The target is an SRPBCC domain-containing protein from Methanosarcinaceae.

Target sequence: MKFAFDRLGKSRKNETGVATIRFKKEISTEIEIFASADRIWQILMDFAAYPQWNPYIKEISGEAKVGSKIKVHMKPEWEKGVTLHPRIICLEPRKEFTWKGNFFFPGLLDGEHSFILEEISGHRVRFIQKEKFSGIAIPFISVSWSIEKGTVRSFGDMNSALKKRAEKVK

Starting minibinder sequence: QDMSPAEYKRRMRLLIRLANDVIAATANGTEAPAADEEEADDIGFLEQMDTDELRGLIAELRKLL

Predicted structure:
């Protein structure tokens, strides 16, 4: 955790001599899914069905539209869970679904959560789940590194569940 | 998102209070109190940090006030 902090940001001065500290961390996982991009997208957009298959995102609701605030309840088995109210910032059918939110207030600990589909062929998609953390709190999360470790595990569990659901024969 | 400077400072003071409550609760072997569901979520996140990390965060927030 501390080494990732040193990799991502540093203190600097602007032309007025004011120091600006900016810290970032990115976590990215991927899995290959043998299904069409359209099939995977339909599963991702069916918010009402998430409790049926998603071991990580237990609830997601709201309007699937750029600029809309949605409710996202994340509860992996080993944690109490957290509810966020992020805003959708990208919604490109069969390509990308991204939202942005914050845990306390903007600039302290912000997160961008992305689902990205890279079509390899008509029935073969590289699914990427990514989180970009930023803010002044990043350096102070180093010792537990539970955010990074828990996030990687949660993404993996969801990626596998999405693959299983998308690849089911109809 | 347009948050006024006064609202930012209010939020920073609240977070400092919650972090201090977590430090005290850890020292006493108790749980930090939460006024509502949002505070409970914030406390849950802060509980993943150790006391030295919480003190560092508090100090940084105070510099911004």
């Amino acid at each position: 955790m501390k080494f990732a902090f040193d990799r991502l940001g540093k203190s600097r001065k602007n032309e007025t001599g004011v120091a600006t500290i900016r810290f970032k961390k990115e976590i990215s996982t991927e899995i290959e899914i043998f299904a069409s991009a359209d099939r995977i997208w339909q599963i991702l957009m069916d918010f009402a069905a998430y409790p049926q298959w998603n071991p990580y995102i237990k609830e997601i609701s709201g309007e699937a539209k750029v600029g809309s605030k949605i409710k996202v309840h994340m509860k992996p088995e080993w944690e109490k869970g957290v509810t966020l109210h992020p805003r959708i910032i990208c919604l490109e059918p069969r390509k990308e679904f991204t939202w942005k939110g914050n845990f306390f207030f903007p600039g302290l600990l912000d997160g961008e959560h992305s689902f990205i589909l890279e079509e390899i062929s008509g029935h073969r998609v590289r699914f990427i789940q990514k989180e970009k953390f930023s803010g002044i709190a990043i350096p102070f999360i180093s010792v537990s590194w539970s955010i990074e470790k828990g996030t990687v595990r949660s993404f993996g569990d969801m990626n596998s569940a999405l693959k299983k659901r998308a690849e089911k024969v109809k | 998102q347009d948050m006024s400077p006064a609202e930012y400072k209010r939020r920073m003071r609240l977070l400092i209070r919650l972090a201090n409550d977590v430090i005290a609760a850890t020292a006493n072997g108790t749980e930090a109190p939460a006024a509502d569901e949002e505070e409970a979520d914030d406390i849950g996140f802060l509980e993943q940090m150790d006391t030295d990390e919480l003190r560092g965060l508090i100090a940084e927030l105070r510099k911004l006030l």

All structures here were modelled, so every effect on binding is a prediction rather than a measurement.

## Step 1: G56M

The binder's Gly56, in helix 3, only grazed target Phe140. Replacing it with methionine left the modelled interface about as good as before, and the starting design remained the running best. Methionine also only grazed Phe140, so its extra length apparently found nothing useful to hold.

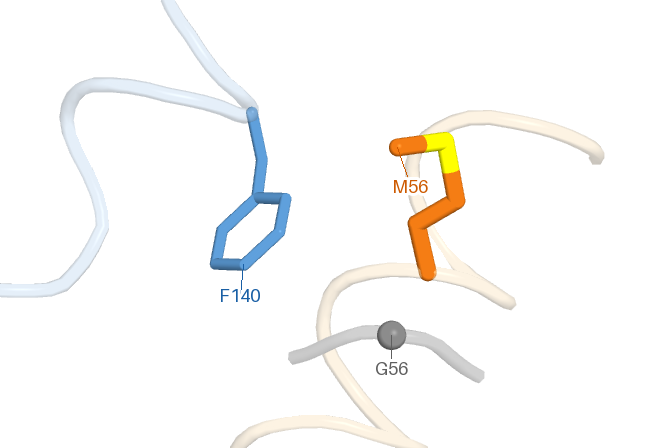
G56M beside target Phe140, with the old residue in gray, the new side chain in orange and the target in blue. Only one of the repeated predictions is pictured each time, with dashes for its possible hydrogen bonds; the discussion ignores those that don't recur across predictions.

## Step 2: R11V

Valine replaced the binder's Arg11, a helix 1 residue lying against target Phe105. The variant underperformed in silico and was dropped. It could not be placed reliably on the target, so contacts offered no explanation, though valine lacks arginine's reach and suits helices less well.

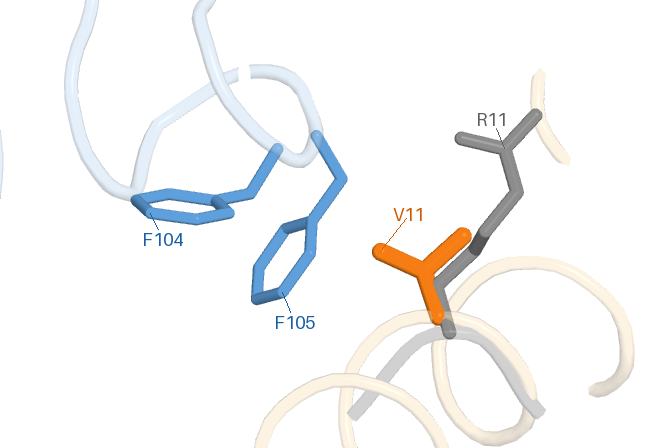
R11V laid onto the earlier design's pose, with target Phe104 and Phe105.

## Step 3: Y8D

Tyr8, one turn earlier in the binder's helix 1, also leaned on target Phe105 and was changed to aspartate. This replacement was expected to hurt and was not kept. No dependable pose emerged; a short, charged side chain was probably a poor partner for a phenyl ring.

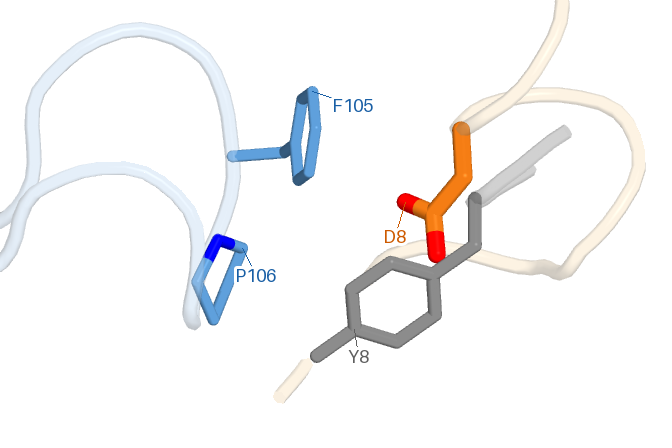
Y8D with target Phe105 and Pro106.

## Step 4: D42V

In helix 2, the binder's Asp42 sat against target Phe104. With valine there, the modelled interface improved greatly, and the variant became the running best.

Val42 still met Phe104, but the binder shifted. Its Arg11 and Leu14 gained contact with that ring while its Phe45 and Leu46 let go, and its Leu15 reached target Phe105. Removing a carboxylate from beside an aromatic ring plausibly made the patch easier to bury.

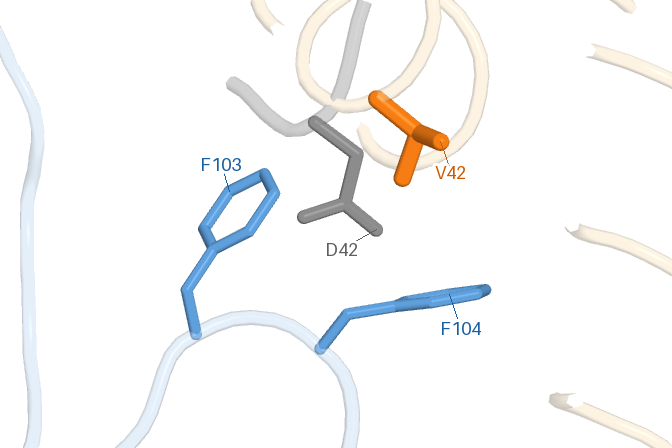
D42V with target Phe103 and Phe104.

## Step 5: R11M

The binder's Arg11 now touched target Phe104 and Phe105 and hydrogen-bonded to the Phe104 backbone. Methionine in its place underperformed badly in silico, so arginine stayed. The variant had no convincing placement. Methionine can mimic arginine's greasy stem but cannot donate that hydrogen bond, which suggested that the polar tip mattered.

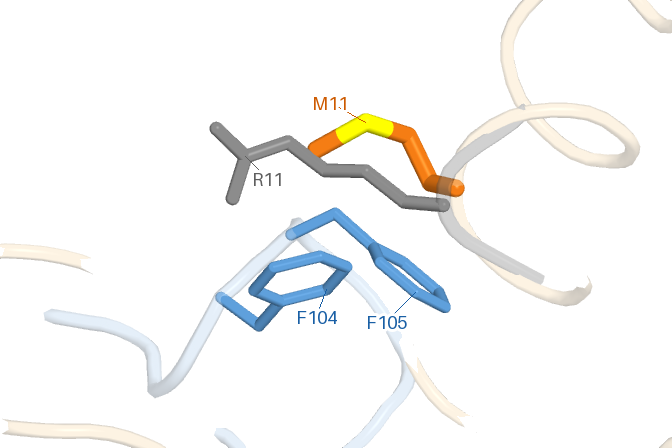
R11M with target Phe104 and Phe105.

## Step 6: Y8L

Leucine was tried at the binder's Tyr8, which in this pose covered target Phe105 and Pro106 and hydrogen-bonded to the Pro106 backbone. Predicted binding was essentially unchanged, and tyrosine was retained.

Leu8 kept only the Phe105 contact. The binder's Glu60 also lost a hydrogen bond to target Ser11, and its Leu64 left target Lys13 and Ala19. Taken with the aspartate result, this suggested that nonpolar cover for Phe105 was the position's main job.

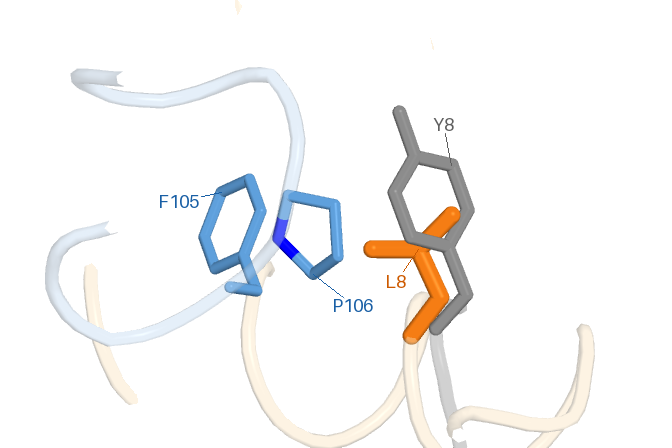
Y8L with target Phe105 and Pro106.

## Step 7: Q1N

The binder's N-terminal Gln1, which merely brushed target Lys69 and Arg87, was shortened to asparagine. The variant outperformed the running best in silico and took its place.

Asn1 settled against target Pro106, while contacts from binder Met49 to target Ile141 and from binder Glu60 to target Ser11 disappeared. A better seated terminus may have helped, but this mixed exchange did not clearly explain the gain.

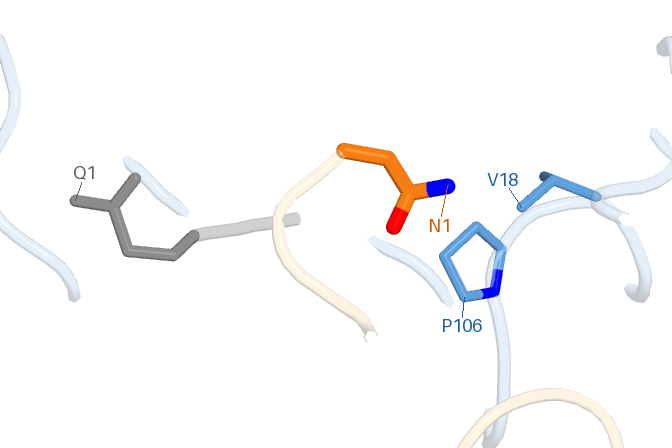
Q1N with target Val18 and Pro106, the old binder laid onto the new pose.

## Step 8: E53D

Glu53, in the binder's helix 3, rested on target Phe140 and Ser142, hydrogen-bonding to the Ile141 and Ser142 backbone and the Ser142 side chain. When it became aspartate, the modelled interface deteriorated, so glutamate stayed. Asp53 kept only the Phe140 contact. The charge was the same, but a side chain one methylene shorter apparently could not reach those polar partners.

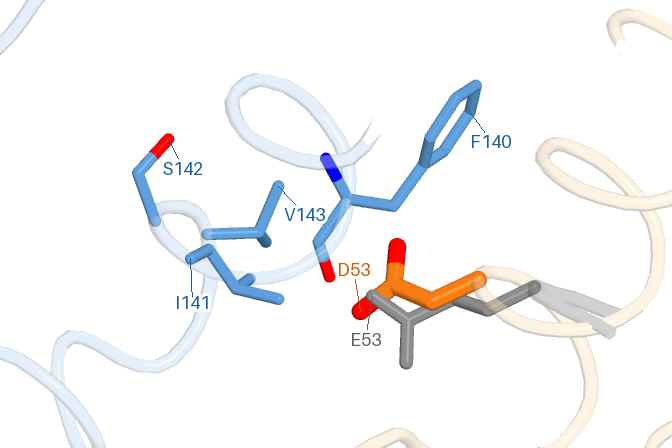
E53D with target Phe140, Ile141, Ser142 and Val143.

## Step 9: D2L

Leucine replaced Asp2, which formed a salt bridge from the binder's N-terminal loop to target Arg87. The replacement was expected to hurt binding and was set aside.

Leu2 found no stable partner. The binder's Asn1 also left target Pro106, its Met49 left target Phe140, and its Glu53 lost the bond to the target's Ser142 backbone. The salt bridge likely tethered the terminus and helped steady the wider pose.

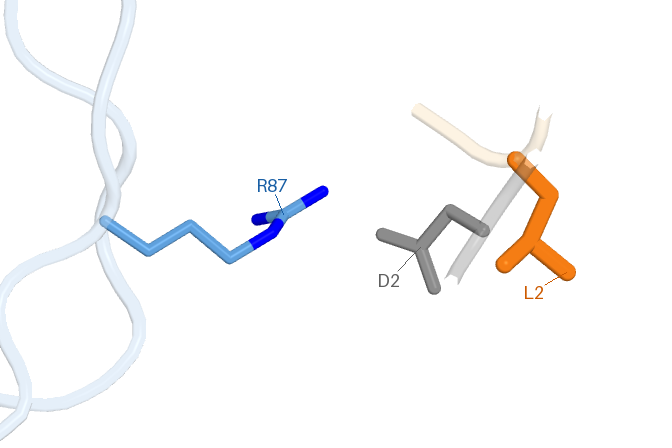
D2L with target Arg87.

## Step 10: L15P

The binder's Leu15, in helix 1, nestled among target Phe104, Phe105 and Leu108. Proline here underperformed by a wide margin in silico and was discarded. No reliable complex was obtained, most likely because proline, lacking a backbone amide hydrogen, disrupted the helix that presented several contact residues.

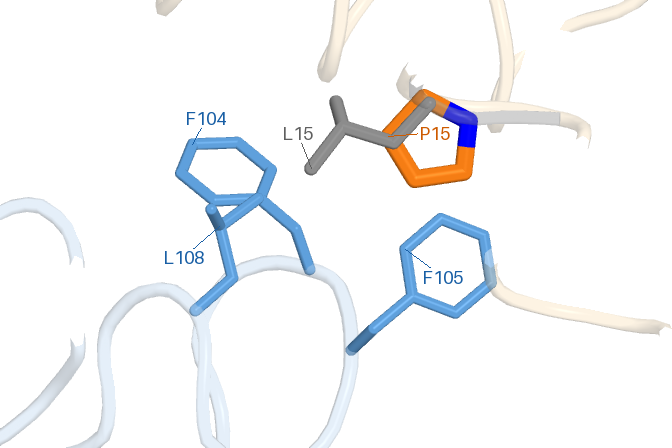
L15P with target Phe104, Phe105 and Leu108.

## Step 11: L15I

The same binder leucine, still against target Phe104, Phe105 and Leu108, was next changed to isoleucine. The modelled interface deteriorated, leaving the running best in place.

Ile15 lost Phe105. The binder's Leu61 gained target Ile136, but its Val42 parted from target Phe103 and its Glu53 loosened from target Ser142. Branching close to the backbone may have fitted awkwardly and nudged the other helices.

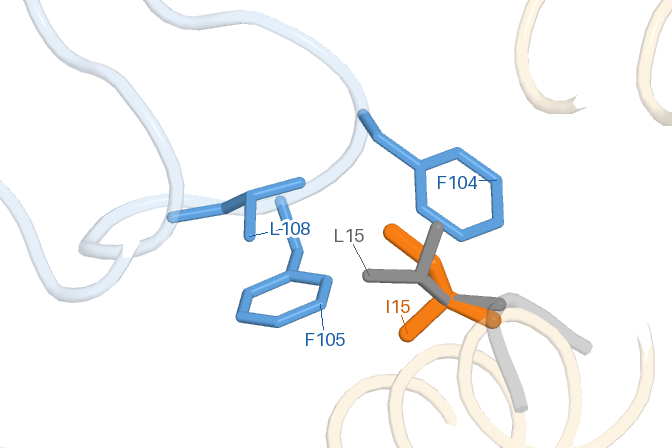
L15I with target Phe104, Phe105 and Leu108.

## Step 12: M12D

Aspartate replaced the binder's Met12, another helix 1 contact for target Phe105. This was expected to hurt severely and was not carried forward.

Asp12 made no lasting contact, and the pose moved. The binder's Met3 and Tyr8 came off target Phe105 and its Asn1 off Pro106, while helix 2 gained contacts with target Phe104 and Phe105. The charge probably made this face of helix 1 costly to bury.

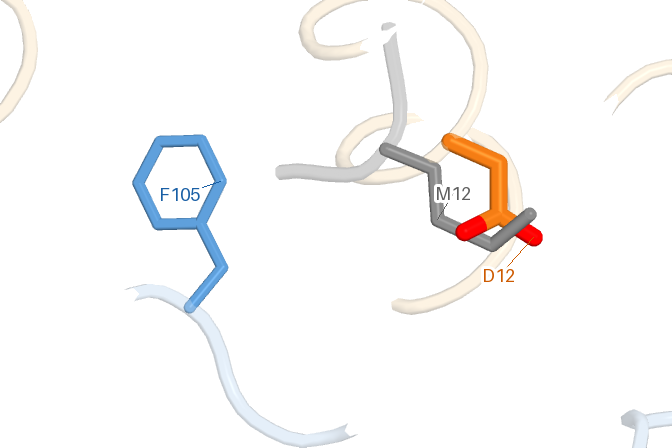
M12D with target Phe105.

## Step 13: D41Y, F45V and E53F

Three binder residues changed together. In helix 2, Asp41, which skimmed target Gly81, Val82, Thr83 and Phe103, became tyrosine, and Phe45, which pressed on target Phe103 and Val143, became valine. Glu53, hydrogen-bonded to target Ile141 and Ser142, became phenylalanine.

The combination heavily underperformed in silico and was dropped. It gave no trustworthy pose. Losing glutamate's hydrogen bonds and the Phe45 ring were plausible costs, but no single replacement could be blamed.

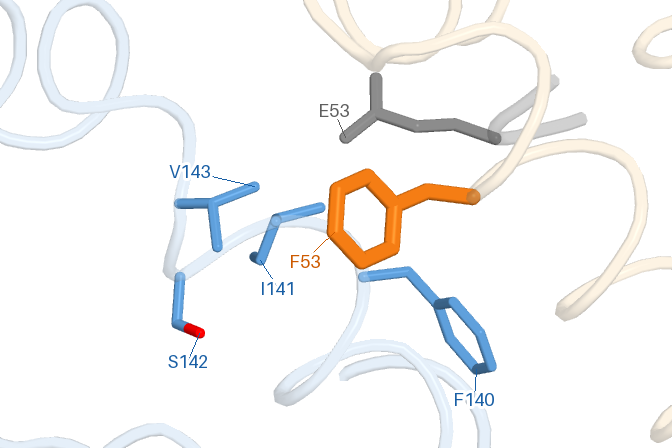
E53F with target Phe140, Ile141, Ser142 and Val143.

## Step 14: M12V

The binder's Met12, resting on target Phe105, was this time replaced by valine. The modelled interface improved, giving a new running best.

Val12 held on to Phe105, and the binder's Leu61 and Leu64 now joined it there, while its Gln48 met target Val143. A smaller side chain that remained nonpolar may have let helix 3 close around the ring.

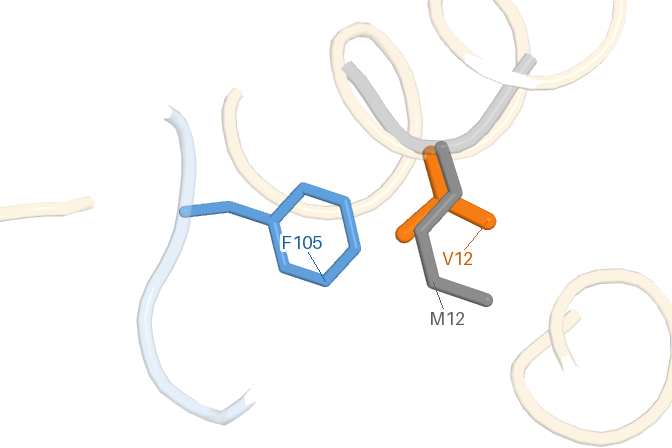
M12V with target Phe105.

## Step 15: R11T

Threonine replaced the binder's Arg11, which still lay across target Phe104 and Phe105 and bonded to the Phe104 backbone. The replacement was expected to hurt greatly, and arginine was kept. The pose was again unresolved. Like valine and methionine, threonine presumably could not supply both long reach and a hydrogen bond donor.

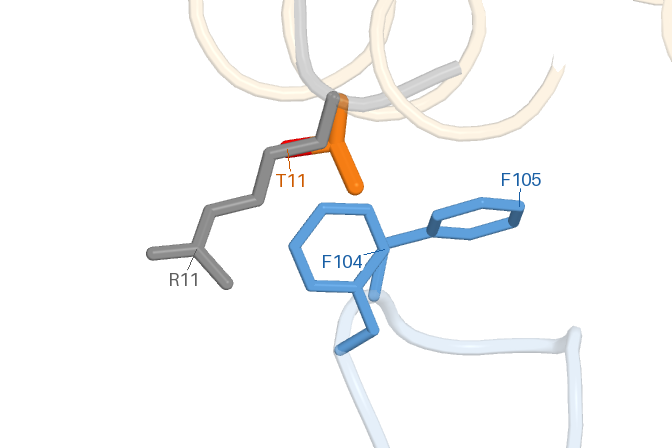
R11T laid onto the earlier design's pose, with target Phe104 and Phe105.

## Step 16: M49I

Met49, in the binder's loop between helices 2 and 3, touched target Phe140 and Val143. Isoleucine there underperformed in silico and was not adopted.

Ile49 met target Ile141 instead, as did the binder's Phe45. Although binder Glu60 gained target Phe140, binder Phe45 and Gln48 left Val143, and binder Glu53 lost its bond to the Ile141 backbone. Methionine's flexible, unbranched chain seemed to fit this surface better.

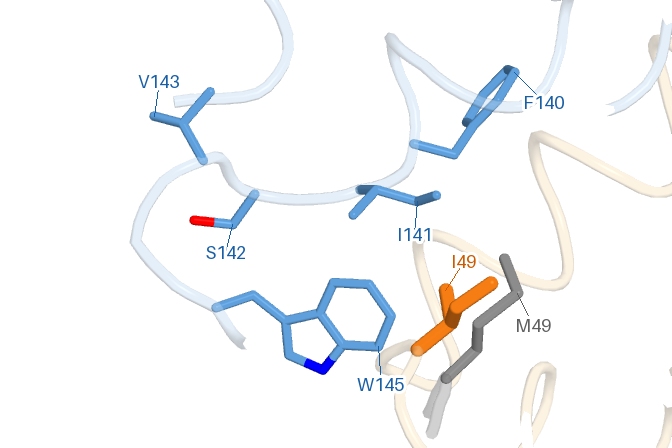
M49I with target Phe140, Ile141, Ser142, Val143 and Trp145.

## Step 17: L15A, D41Q and D50T

The binder's Leu15, against target Phe104, Phe105 and Leu108, became alanine. Its Asp41, in glancing contact with target Gly81 to Thr83 and Phe103, became glutamine, and its loop residue Asp50, at the edge of target Ser142, became threonine. Together they outperformed the running best in silico, and all were carried forward.

Ala15 touched only Phe104, and Thr50 stayed peripheral. Gln41 lay against Val82 and Phe103 and hydrogen-bonded to the Thr83 backbone. The binder's Phe45 gained target Leu109 and Ala137 and its Leu57 gained target Ile136, while its Gln48 left target Val143. Glutamine's reach to the strand was a plausible benefit, but its contribution was not isolated.

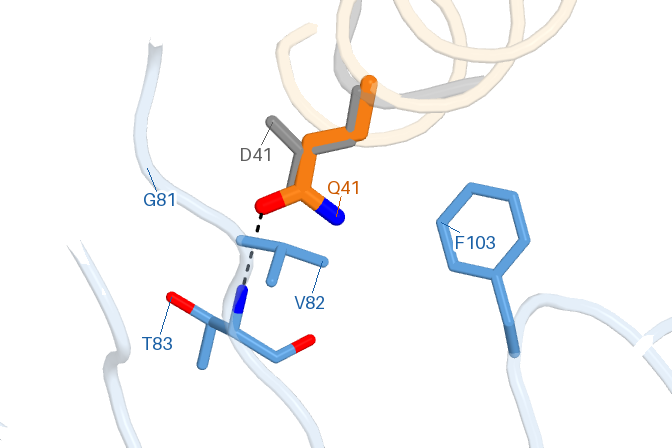
D41Q with target Gly81, Val82, Thr83 and Phe103.

## Step 18: Y8W, Q41H and F45Y

Tryptophan replaced the binder's Tyr8, on target Phe105, and histidine replaced its Gln41, on target Val82, Thr83 and Phe103. Tyrosine replaced its Phe45, which sat among target Phe103, Leu109, Ala137 and Val143.

The modelled interface deteriorated sharply, and the running best stood. With no credible pose, the cause remained uncertain. A hydroxyl in a nonpolar pocket, a lost backbone hydrogen bond or tryptophan's bulk could each have contributed.

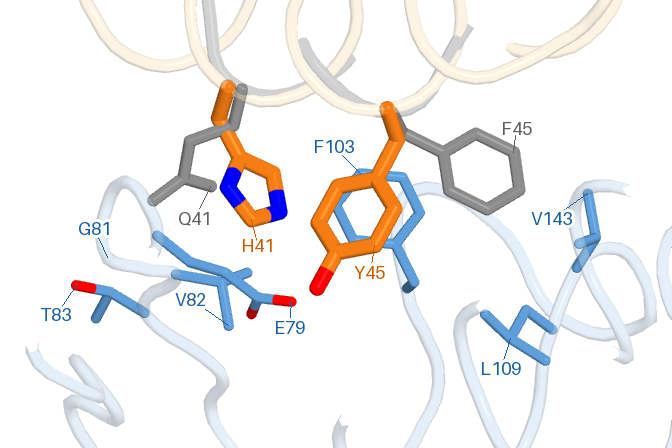
Q41H and F45Y laid onto the earlier design's pose, with target residues including Val82, Thr83, Phe103, Leu109 and Val143.

## What the predictions favor

The best design overall came from step 17 and carried Q1N, M12V, L15A, D41Q, D42V and D50T. It far outperformed the start in silico, with a confidently modelled interface.

Final sequence: NDMSPAEYKRRVRLAIRLANDVIAATANGTEAPAADEEEAQVIGFLEQMTTDELRGLIAELRKLL

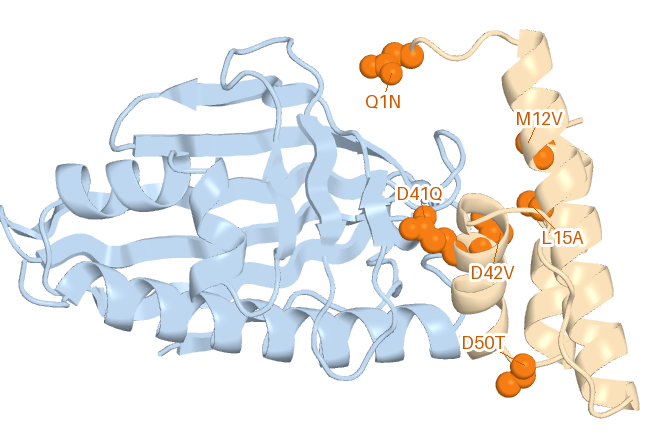
The whole final complex, with the target in pale blue, the binder in pale orange and side chains that differ from the start as orange spheres.

The predictions favored a nonpolar cradle for the target's Phe103, Phe104 and Phe105 loop. On the binder, that meant valine at 12 and 42, tyrosine or leucine at 8, and support from Leu14, Leu61 and Leu64. Alanine was accommodated at 15, though tested only in combination. The binder's Phe45, flexible Met49 and Leu57 extended this cover over the target's Ile136 to Val143 stretch.

Around that core, the models preferred polar side chains of suitable reach: binder Arg11 for the target's Phe104 backbone, binder Glu53 for target Ile141 and Ser142, and binder Asp2 for target Arg87. Binder Gln41, bonded to the target's Thr83 backbone, possibly belonged with them.

The predictions disfavored aspartate at binder positions 8, 12 and 42, proline or isoleucine at 15, isoleucine at 49, leucine at 2, a shorter acid at 53, and every replacement tried for Arg11.